# An antibody Fv against a putative pterin-4-alpha-carbinolamine dehydratase

The starting design was an antibody Fv that sat across a mostly helical face of a putative pterin-4-alpha-carbinolamine dehydratase from Ulvibacterium. All structures and binding effects described here were computed, not measured.

Target, possibly one domain of the protein: MEKLSERTITERLEKFERWQYKDGAIEANFTFKDFREAFSMMTHIAFECEAHNHHPDWTNVYNSLKIRLNTHDAGGVTEKDFQLAHSIEEIIL

Starting design: VH: EVKLEESGGGLVQPGGSLKLSCAASGFTFNFFRQSWVRQTPDKRLELVAATGLASGKTYYPDSVKGRFTISRDRAKNTLYLQMSSLKSEDTAMYYCTRLLLDPNGRSDYWGQGTLVTVSA VL: DIVMTQSQKFMSTSVGDRVTVTCKASQNVIFVVAWYQQKPGQSPKGLIYSNSLRNSGVPDRFIGSGSGTDFTLTISNVQSGDLAEYFCQQRLITTYTFGAGTKLELK

Computed backbone of the complex, before any changes:
């Protein structure tokens, strides 16, 4: 799996309003109505992560969810990270 | 079993209006992406509106922007498409679609469609 | 707008064969291609998303592949129930456009 250049990452992020490149990963923050909605969303995102065989580093505090994606084997951000980010955006929309 | 049922289609004159409804019944009410897709008589498919569960963002192609409005009533589990300033080019079968996710993966549910005919 | 071109309007095949339906994007769509099946008199059905991921319940003989601008749907061991029209779609976040379809017929 090929690590993307920062230029390529920046170009791809133009289509992902909620995502930014930070500390070797692409990262987004989501706020939901309450904990129940946040946890339900995480559960459904988890099913998609299994379909992709690619999993985030994520943190949930009450109604807040931070999702970070990178590819450890590649030492940075790859196409798999953007592929999963796109699926997540389709779920959350 | 999840079922989607569209209604509200019919014959309308150019410049007229219609409101389509899509009721969901069966299993779950946690649908994520919800949209309207039309199929014209030549079998071509076009997304005409989409909305999400959480963000409330809406998407419209240029062909219908300003004329069509997607909305929903969560209490009735119903998706709507308000169409105005209808043109002959809007003649199509209108399908509602909804995304469901479960442990077995992603399912993209489609109703049977409701026919809209715009003709003088 | 991104145009999705399915240059083959019709394809002939036999039960048991392997057939490949092609789709070309007018610009790079990378990882956001979906495929749909529509049987006569029925609504479309989602088969593939994110280029190669199968929707729930779709048999593994349906194989999506491609990247960039060139995408394929391969059906191995074609069954009589696979005789349908197949549409590709690009799903970039702000735009969704479909190909014109490819109808799969028996020889």
């Amino acid at each position: 799996m090929e690590k993307l250049s920062e230029r390529t990452i920046t170009e791809r992020l133009e289509k992902f309003e909620r995502w930014q490149y930070k500390d070797g990963a692409i990262e987004a923050n989501f706020t939901f109505k309450d904990f129940r909605e946040a946890f339900s969303m995480m559960t459904h995102i988890a099913f998609e992560c299994e379909a992709h065989n690619h999993h985030p580093d994520w943190t949930n505090v009450y109604n807040s969810l931070k999702i970070r994606l990178n590819t450890h084997d590649a030492g940075g951000v790859t196409e798999k990270d953007f592929q999963l980010a796109h699926s997540i955006e389709e779920i959350i929309l | 079993e999840v079922k989607l049922e569209e209604s509200g289609g019919g014959l309308v004159q150019p410049g007229g209006s219609l409101k389509l409804s899509c009721a969901a019944s069966g299993f779950t009410f946690n649908f994520f992406r919800q949209s309207w897709v039309r199929q014209t008589p030549d079998k071509r498919l076009e997304l005409v509106a989409a909305t999400g569960l959480a963000s409330g963002k809406t998407y419209y192609p240029d062909s219908v922007k300003g004329r069509f409005t997607i909305s929903r009533d969560r209490a009735k589990n119903t998706l709507y498409l308000q169409m105005s300033s209808l043109k002959s080019e809007d003649t199509a079968m209108y399908y509602c679609t909804r995304l469901l996710l479960d442990p077995n993966g992603r399912s993209d549910y489609w109703g049977q469609g409701t026919l809209v005919t715009v003709s003088a | 707008d991104i145009v999705m071109t399915q240059s083959q309007k019709f394809m002939s095949t036999s039960v048991g064969d392997r057939v490949t339906v092609t789709c070309k994007a007018s610009q790079n769509v990378i990882f956001v291609v979906a495929w749909y099946q529509q049987k006569p008199g029925q609504s479309p059905k989602g088969l593939i998303y994110s280029n190669s991921l199968r929707n729930s319940g779709v048999p593994d003989r349906f194989i999506g592949s491609g990247s960039g601008t060139d995408f394929t749907l391969t059906i191995s061991n074609v069954q009589s129930g696979d005789l349908a029209e197949y549409f590709c779609q690009q799903r970039l976040i702000t735009t969704y456009t479909f190909g014109a379809g490819t109808k799969l017929e028996l020889k």

Numbering runs sequentially along each chain and follows no antibody scheme. The heavy chain covered target M41, H44, F47 and I91, and its CDR-H2 loop reached terminal L93. The light chain lay along target Q83 and H86 and extended to R12 and F16. Heavy-chain R106 and light-chain R91 both formed salt bridges with target E90.

Each trial was built on the best design so far, called the reference, and compared with it.

## CDR-H2 and the target's C-terminus

The first trial changed heavy-chain G to V at position 52 and A to V at position 54. The variant was predicted to bind more tightly and became the reference. G52 had only grazed target L93, whereas V52 rested against it. V54 kept alanine's contact with target F32 and added M41 and I92. Better filling of this hydrophobic patch probably outweighed the lost contacts, including the salt bridge from heavy-chain K57 to target E17. Neither valine was tested alone.

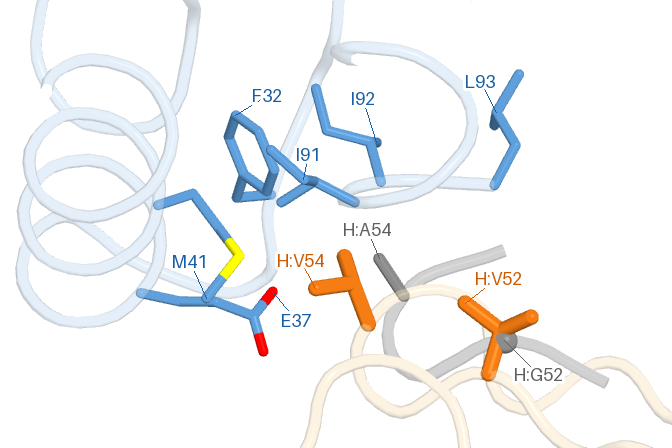
Heavy-chain G to V at 52 and A to V at 54 near target F32, M41, I92 and L93, with old side chains gray, new ones orange and target residues blue. Only one of the repeated predictions is pictured each time, with dashes for its possible hydrogen bonds; the text follows the consensus of the predictions, so the two can differ.

## Around the C-terminal helix and its neighbors

The next trial combined heavy-chain F to W at position 32 with light-chain S to L at position 50. Against the reference, predicted binding was far worse. Tryptophan retained target I91 and added H44 and E90. Leucine kept the backbone hydrogen bond to target Q83 and reached H86, but gave up serine's hydrogen bond to S87. Crowding or the lost polar contact could have been responsible.

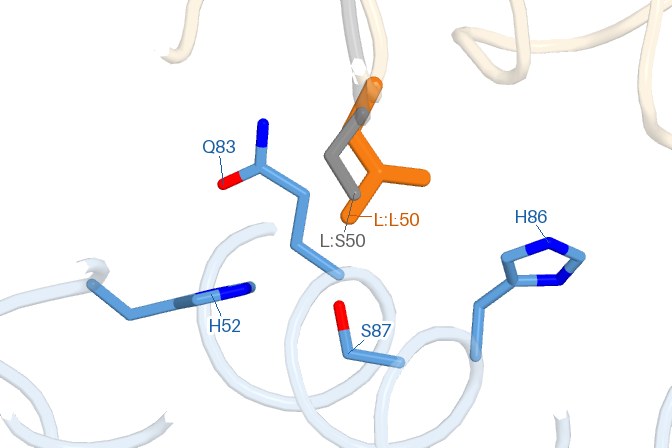
Light-chain S to L at 50, beside target Q83, H86 and S87.

For light-chain F to Y at position 31, the model expected binding to hold, and the reference stayed. Both rings lay against target E79 and Q83, and the added hydroxyl found no evident partner.

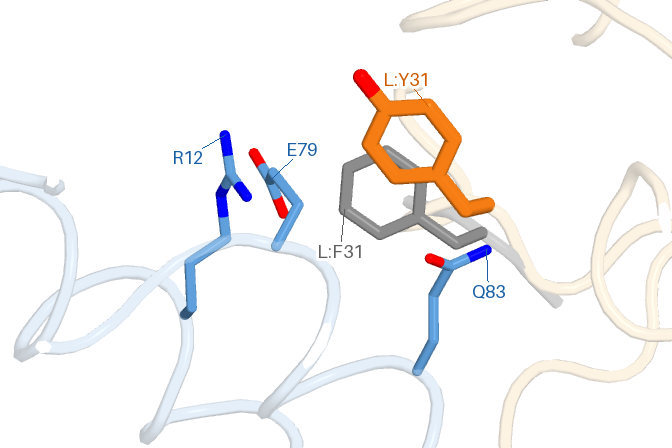
Light-chain F to Y at 31, with target R12, E79 and Q83.

Heavy-chain S to G at position 55 was then paired with light-chain Y to F at position 49. Of the two designs, the reference was by far the better predicted binder. Glycine lost serine's faint contact with target I92 and L93. Phenylalanine, in the framework, still leaned on target E48 but lacked the hydroxyl that had hydrogen-bonded to it. The bond from light-chain S50 to target S87 also disappeared. A carboxylate left without its donor, or a more flexible loop, might explain the drop.

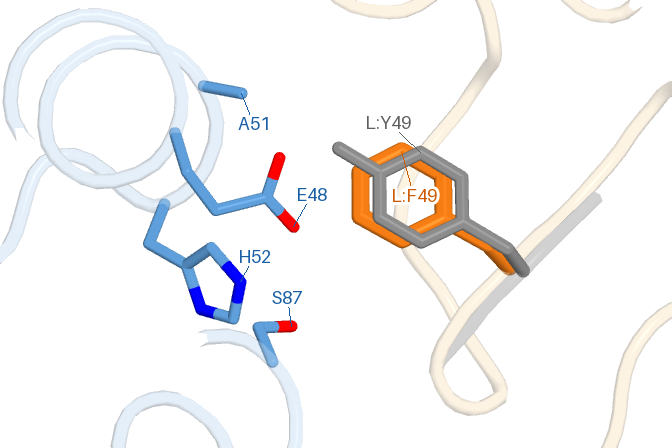
Light-chain Y to F at 49, near target E48, A51, H52 and S87.

With light-chain V to P at position 32 and L to V at position 92, the Fv was predicted to bind more loosely. Proline still touched target H86, but the shorter valine no longer reached K15. Hydrogen bonds from light-chain S50 to target Q83 and from light-chain Y96 to target E90 were lost, while light-chain F31 changed partners. The effect seemed to spread through the neighboring loops.

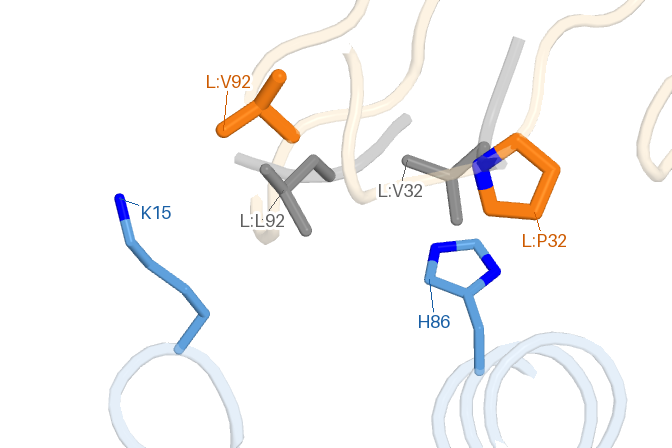
Light-chain V to P at 32 and L to V at 92, with target K15 and H86.

Another trial joined heavy-chain D to R at position 102 with light-chain V to S at position 32. Computed binding was equivalent, so neither change was kept. Position 102 only brushed target F47 with either charge, and serine loosened the contact with H86. Unless the effects canceled, neither side chain contributed much.

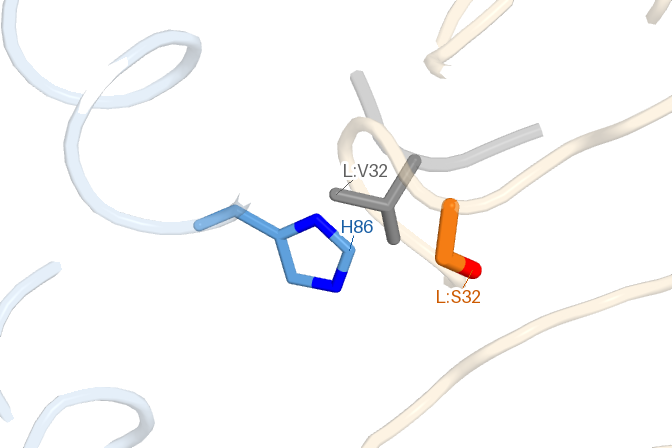
Light-chain V to S at 32, next to target H86.

For heavy-chain F to Y at position 32, made alone, binding was expected to fall. Tyrosine kept target I91 and added E90, as tryptophan had. The contacts did not explain the decline, though both results suggested that this site disfavored a larger, more polar ring.

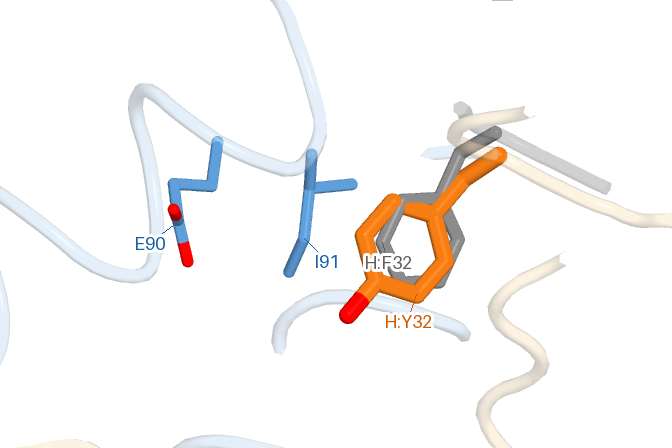
Heavy-chain F to Y at 32, beside target E90 and I91.

## The edges of the interface

Heavy-chain S to N at position 55 came with light-chain S to Q at position 52. Between this variant and the reference, the prediction favored the reference. Glutamine turned a marginal contact with target Q83 into a hydrogen bond, while asparagine skimmed L93 and lost I92. An exposed hydrogen bond may have been worth little, and serine may have suited the heavy-chain turn better, but the changes were not separated.

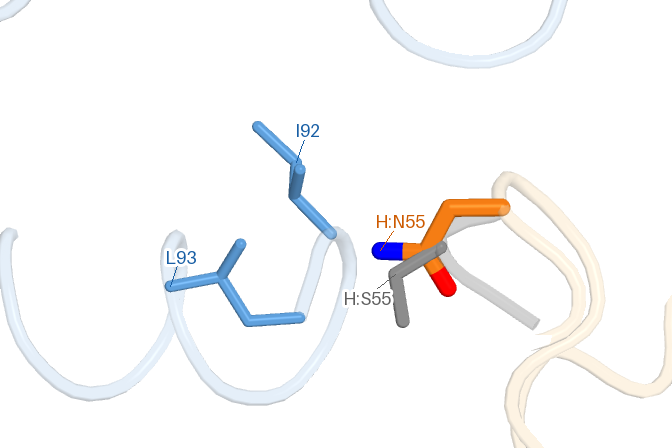
Heavy-chain S to N at 55, near target I92 and L93.

Changing light-chain I to M at position 30 was predicted to tighten binding, and this variant became the reference. Methionine kept isoleucine's contact with target R12 and also reached F16, plausibly because its longer, flexible side chain could settle against the ring. Elsewhere, heavy-chain R33 gained a hydrogen bond to the backbone of target L93, while heavy-chain R106 lost its salt bridge to target E48.

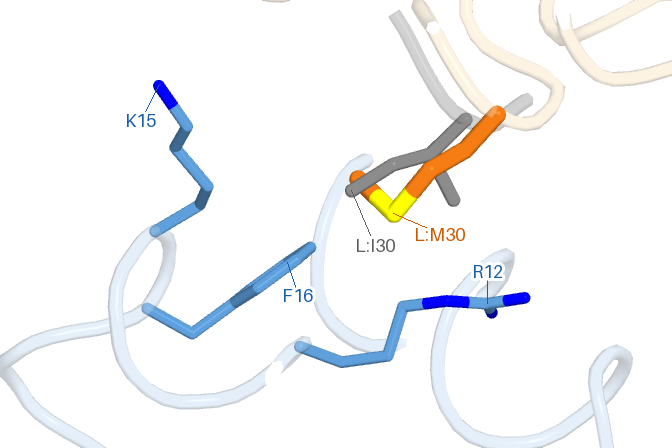
Light-chain I to M at 30, with target R12, K15 and F16.

## The center, near target H44 and E90

The following trial changed heavy-chain L to Q at position 101 and light-chain R to L at position 91. Modelled binding came out worse than the reference. Glutamine left target H44 and I91 for F47 and E48, hydrogen-bonding to the latter. Leucine lost arginine's salt bridge to target E90 and its backbone hydrogen bond to H86, and light-chain Y96 also let go of E90. Stripping partners from that carboxylate was a likely cost, although the glutamine could have contributed.

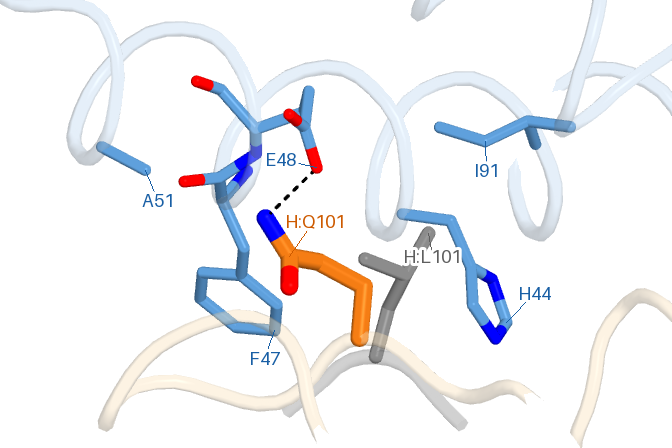
Heavy-chain L to Q at 101, among target H44, F47, E48, A51 and I91.

For heavy-chain L to V at position 101, the model expected binding to stay level, and leucine remained. Valine kept target I91, touched F47 and E48, and met H44 through a backbone hydrogen bond. A smaller aliphatic residue apparently served equally well.

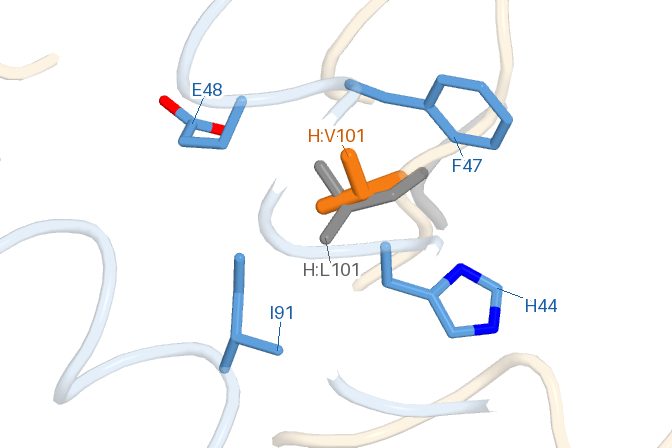
Heavy-chain L to V at 101, with target H44, F47, E48 and I91.

Heavy-chain R to H at position 33 left neither design the better predicted binder, and it was not kept. Arginine had hydrogen-bonded to the backbone of target E90 and L93, whereas histidine made no lasting contact. Those bonds may have been dispensable, or offset by new ones such as that from heavy-chain N30 to target H44.

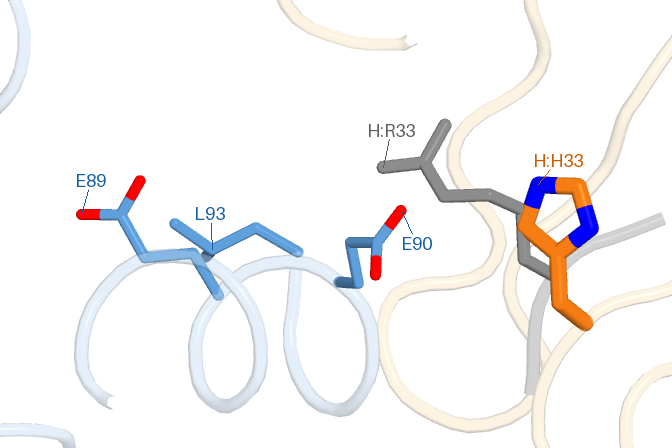
Heavy-chain R to H at 33, near target E89, E90 and L93.

## The flanks, near target H52 and E17

With light-chain L to I at position 53, the Fv was predicted to bind just like the reference, which stayed. Isoleucine retained target H52 and added A51, so either branched hydrophobic shape seemed acceptable.

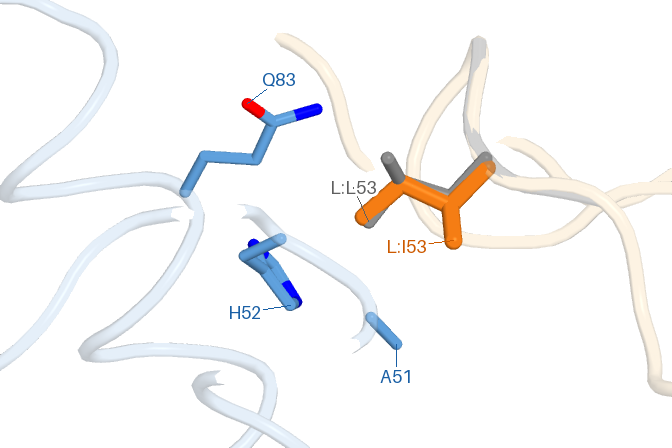
Light-chain L to I at 53, beside target A51, H52 and Q83.

Heavy-chain K to R at position 57 was tried with light-chain V to I at position 29. Predicted binding was better, and both changes entered the reference. Lysine had no stable contact by this stage. Arginine formed a salt bridge with target E17 and lay against L93, despite the like charge of nearby R18. Heavy-chain S55 also gained a backbone hydrogen bond with target I92. Light-chain position 29 had no steady contact either way, so arginine was the likelier cause, though it was not isolated.

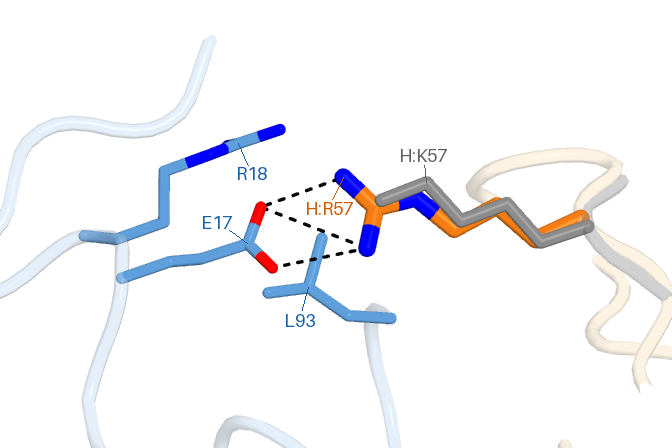
Heavy-chain K to R at 57, with target E17, R18 and L93.

For heavy-chain R to P at position 57 with light-chain Y to R at position 96, binding was expected to weaken. Proline lost target E17 and L93, and nearby heavy-chain V54 came away from target F32 and I92. R96 replaced tyrosine's hydrogen bond to target E90 with a salt bridge, but that glutamate already had arginine partners. A disturbed CDR-H2 or crowded positive charge could each explain the result.

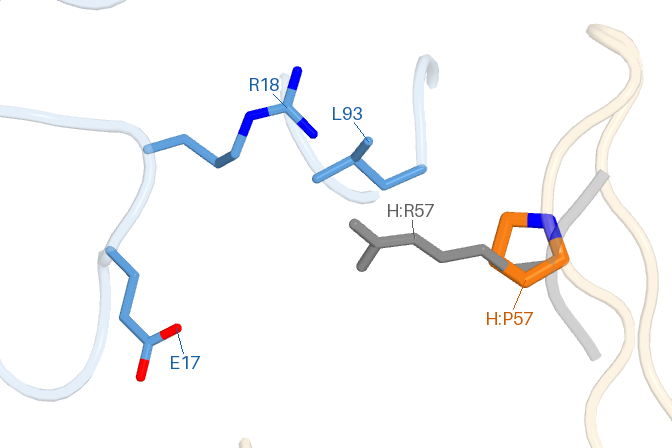
Heavy-chain R to P at 57, near target E17, R18 and L93.

## The resulting design

The best design carried heavy-chain V52, V54 and R57 with light-chain I29 and M30. It was predicted to bind far better than the start, with a confidently modelled interface.

Its sequence: VH: EVKLEESGGGLVQPGGSLKLSCAASGFTFNFFRQSWVRQTPDKRLELVAATVLVSGRTYYPDSVKGRFTISRDRAKNTLYLQMSSLKSEDTAMYYCTRLLLDPNGRSDYWGQGTLVTVSA VL: DIVMTQSQKFMSTSVGDRVTVTCKASQNIMFVVAWYQQKPGQSPKGLIYSNSLRNSGVPDRFIGSGSGTDFTLTISNVQSGDLAEYFCQQRLITTYTFGAGTKLELK

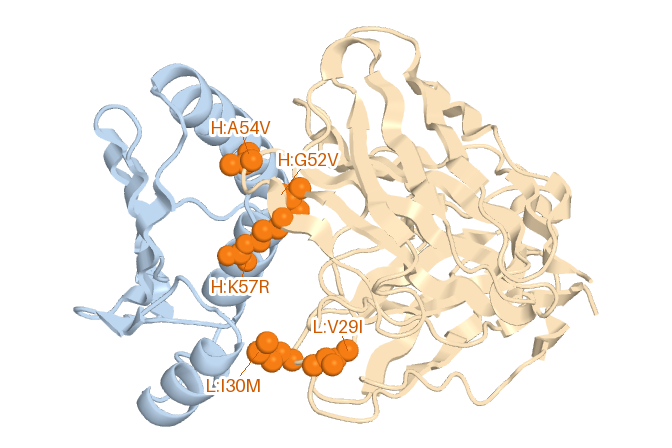
The whole final complex, with the target pale blue, the binder pale orange and side chains that differ from the start as orange spheres.

## What the target wants

The predictions favored hydrophobic coverage of target F32, M41, I91, I92 and L93. That meant valines at heavy-chain 52 and 54, phenylalanine at 32, and leucine or valine at 101. On the opposite flank, they favored a long, flexible side chain at light-chain 30 to reach target F16, with either F or Y at 31.

The favored designs also gave the target's glutamates partners: heavy-chain R57 for E17, light-chain Y49 for E48, and heavy-chain R106 with light-chain R91 and Y96 for E90. They kept serine at heavy-chain 55 and light-chain 50.

The clearest change to avoid was tyrosine at heavy-chain 32. Tryptophan there, proline in the contact loops, replacing those serines and removing the glutamates' partners all appeared in weaker predicted binders, but only in paired changes. Extra contacts alone were a poor guide to predicted binding.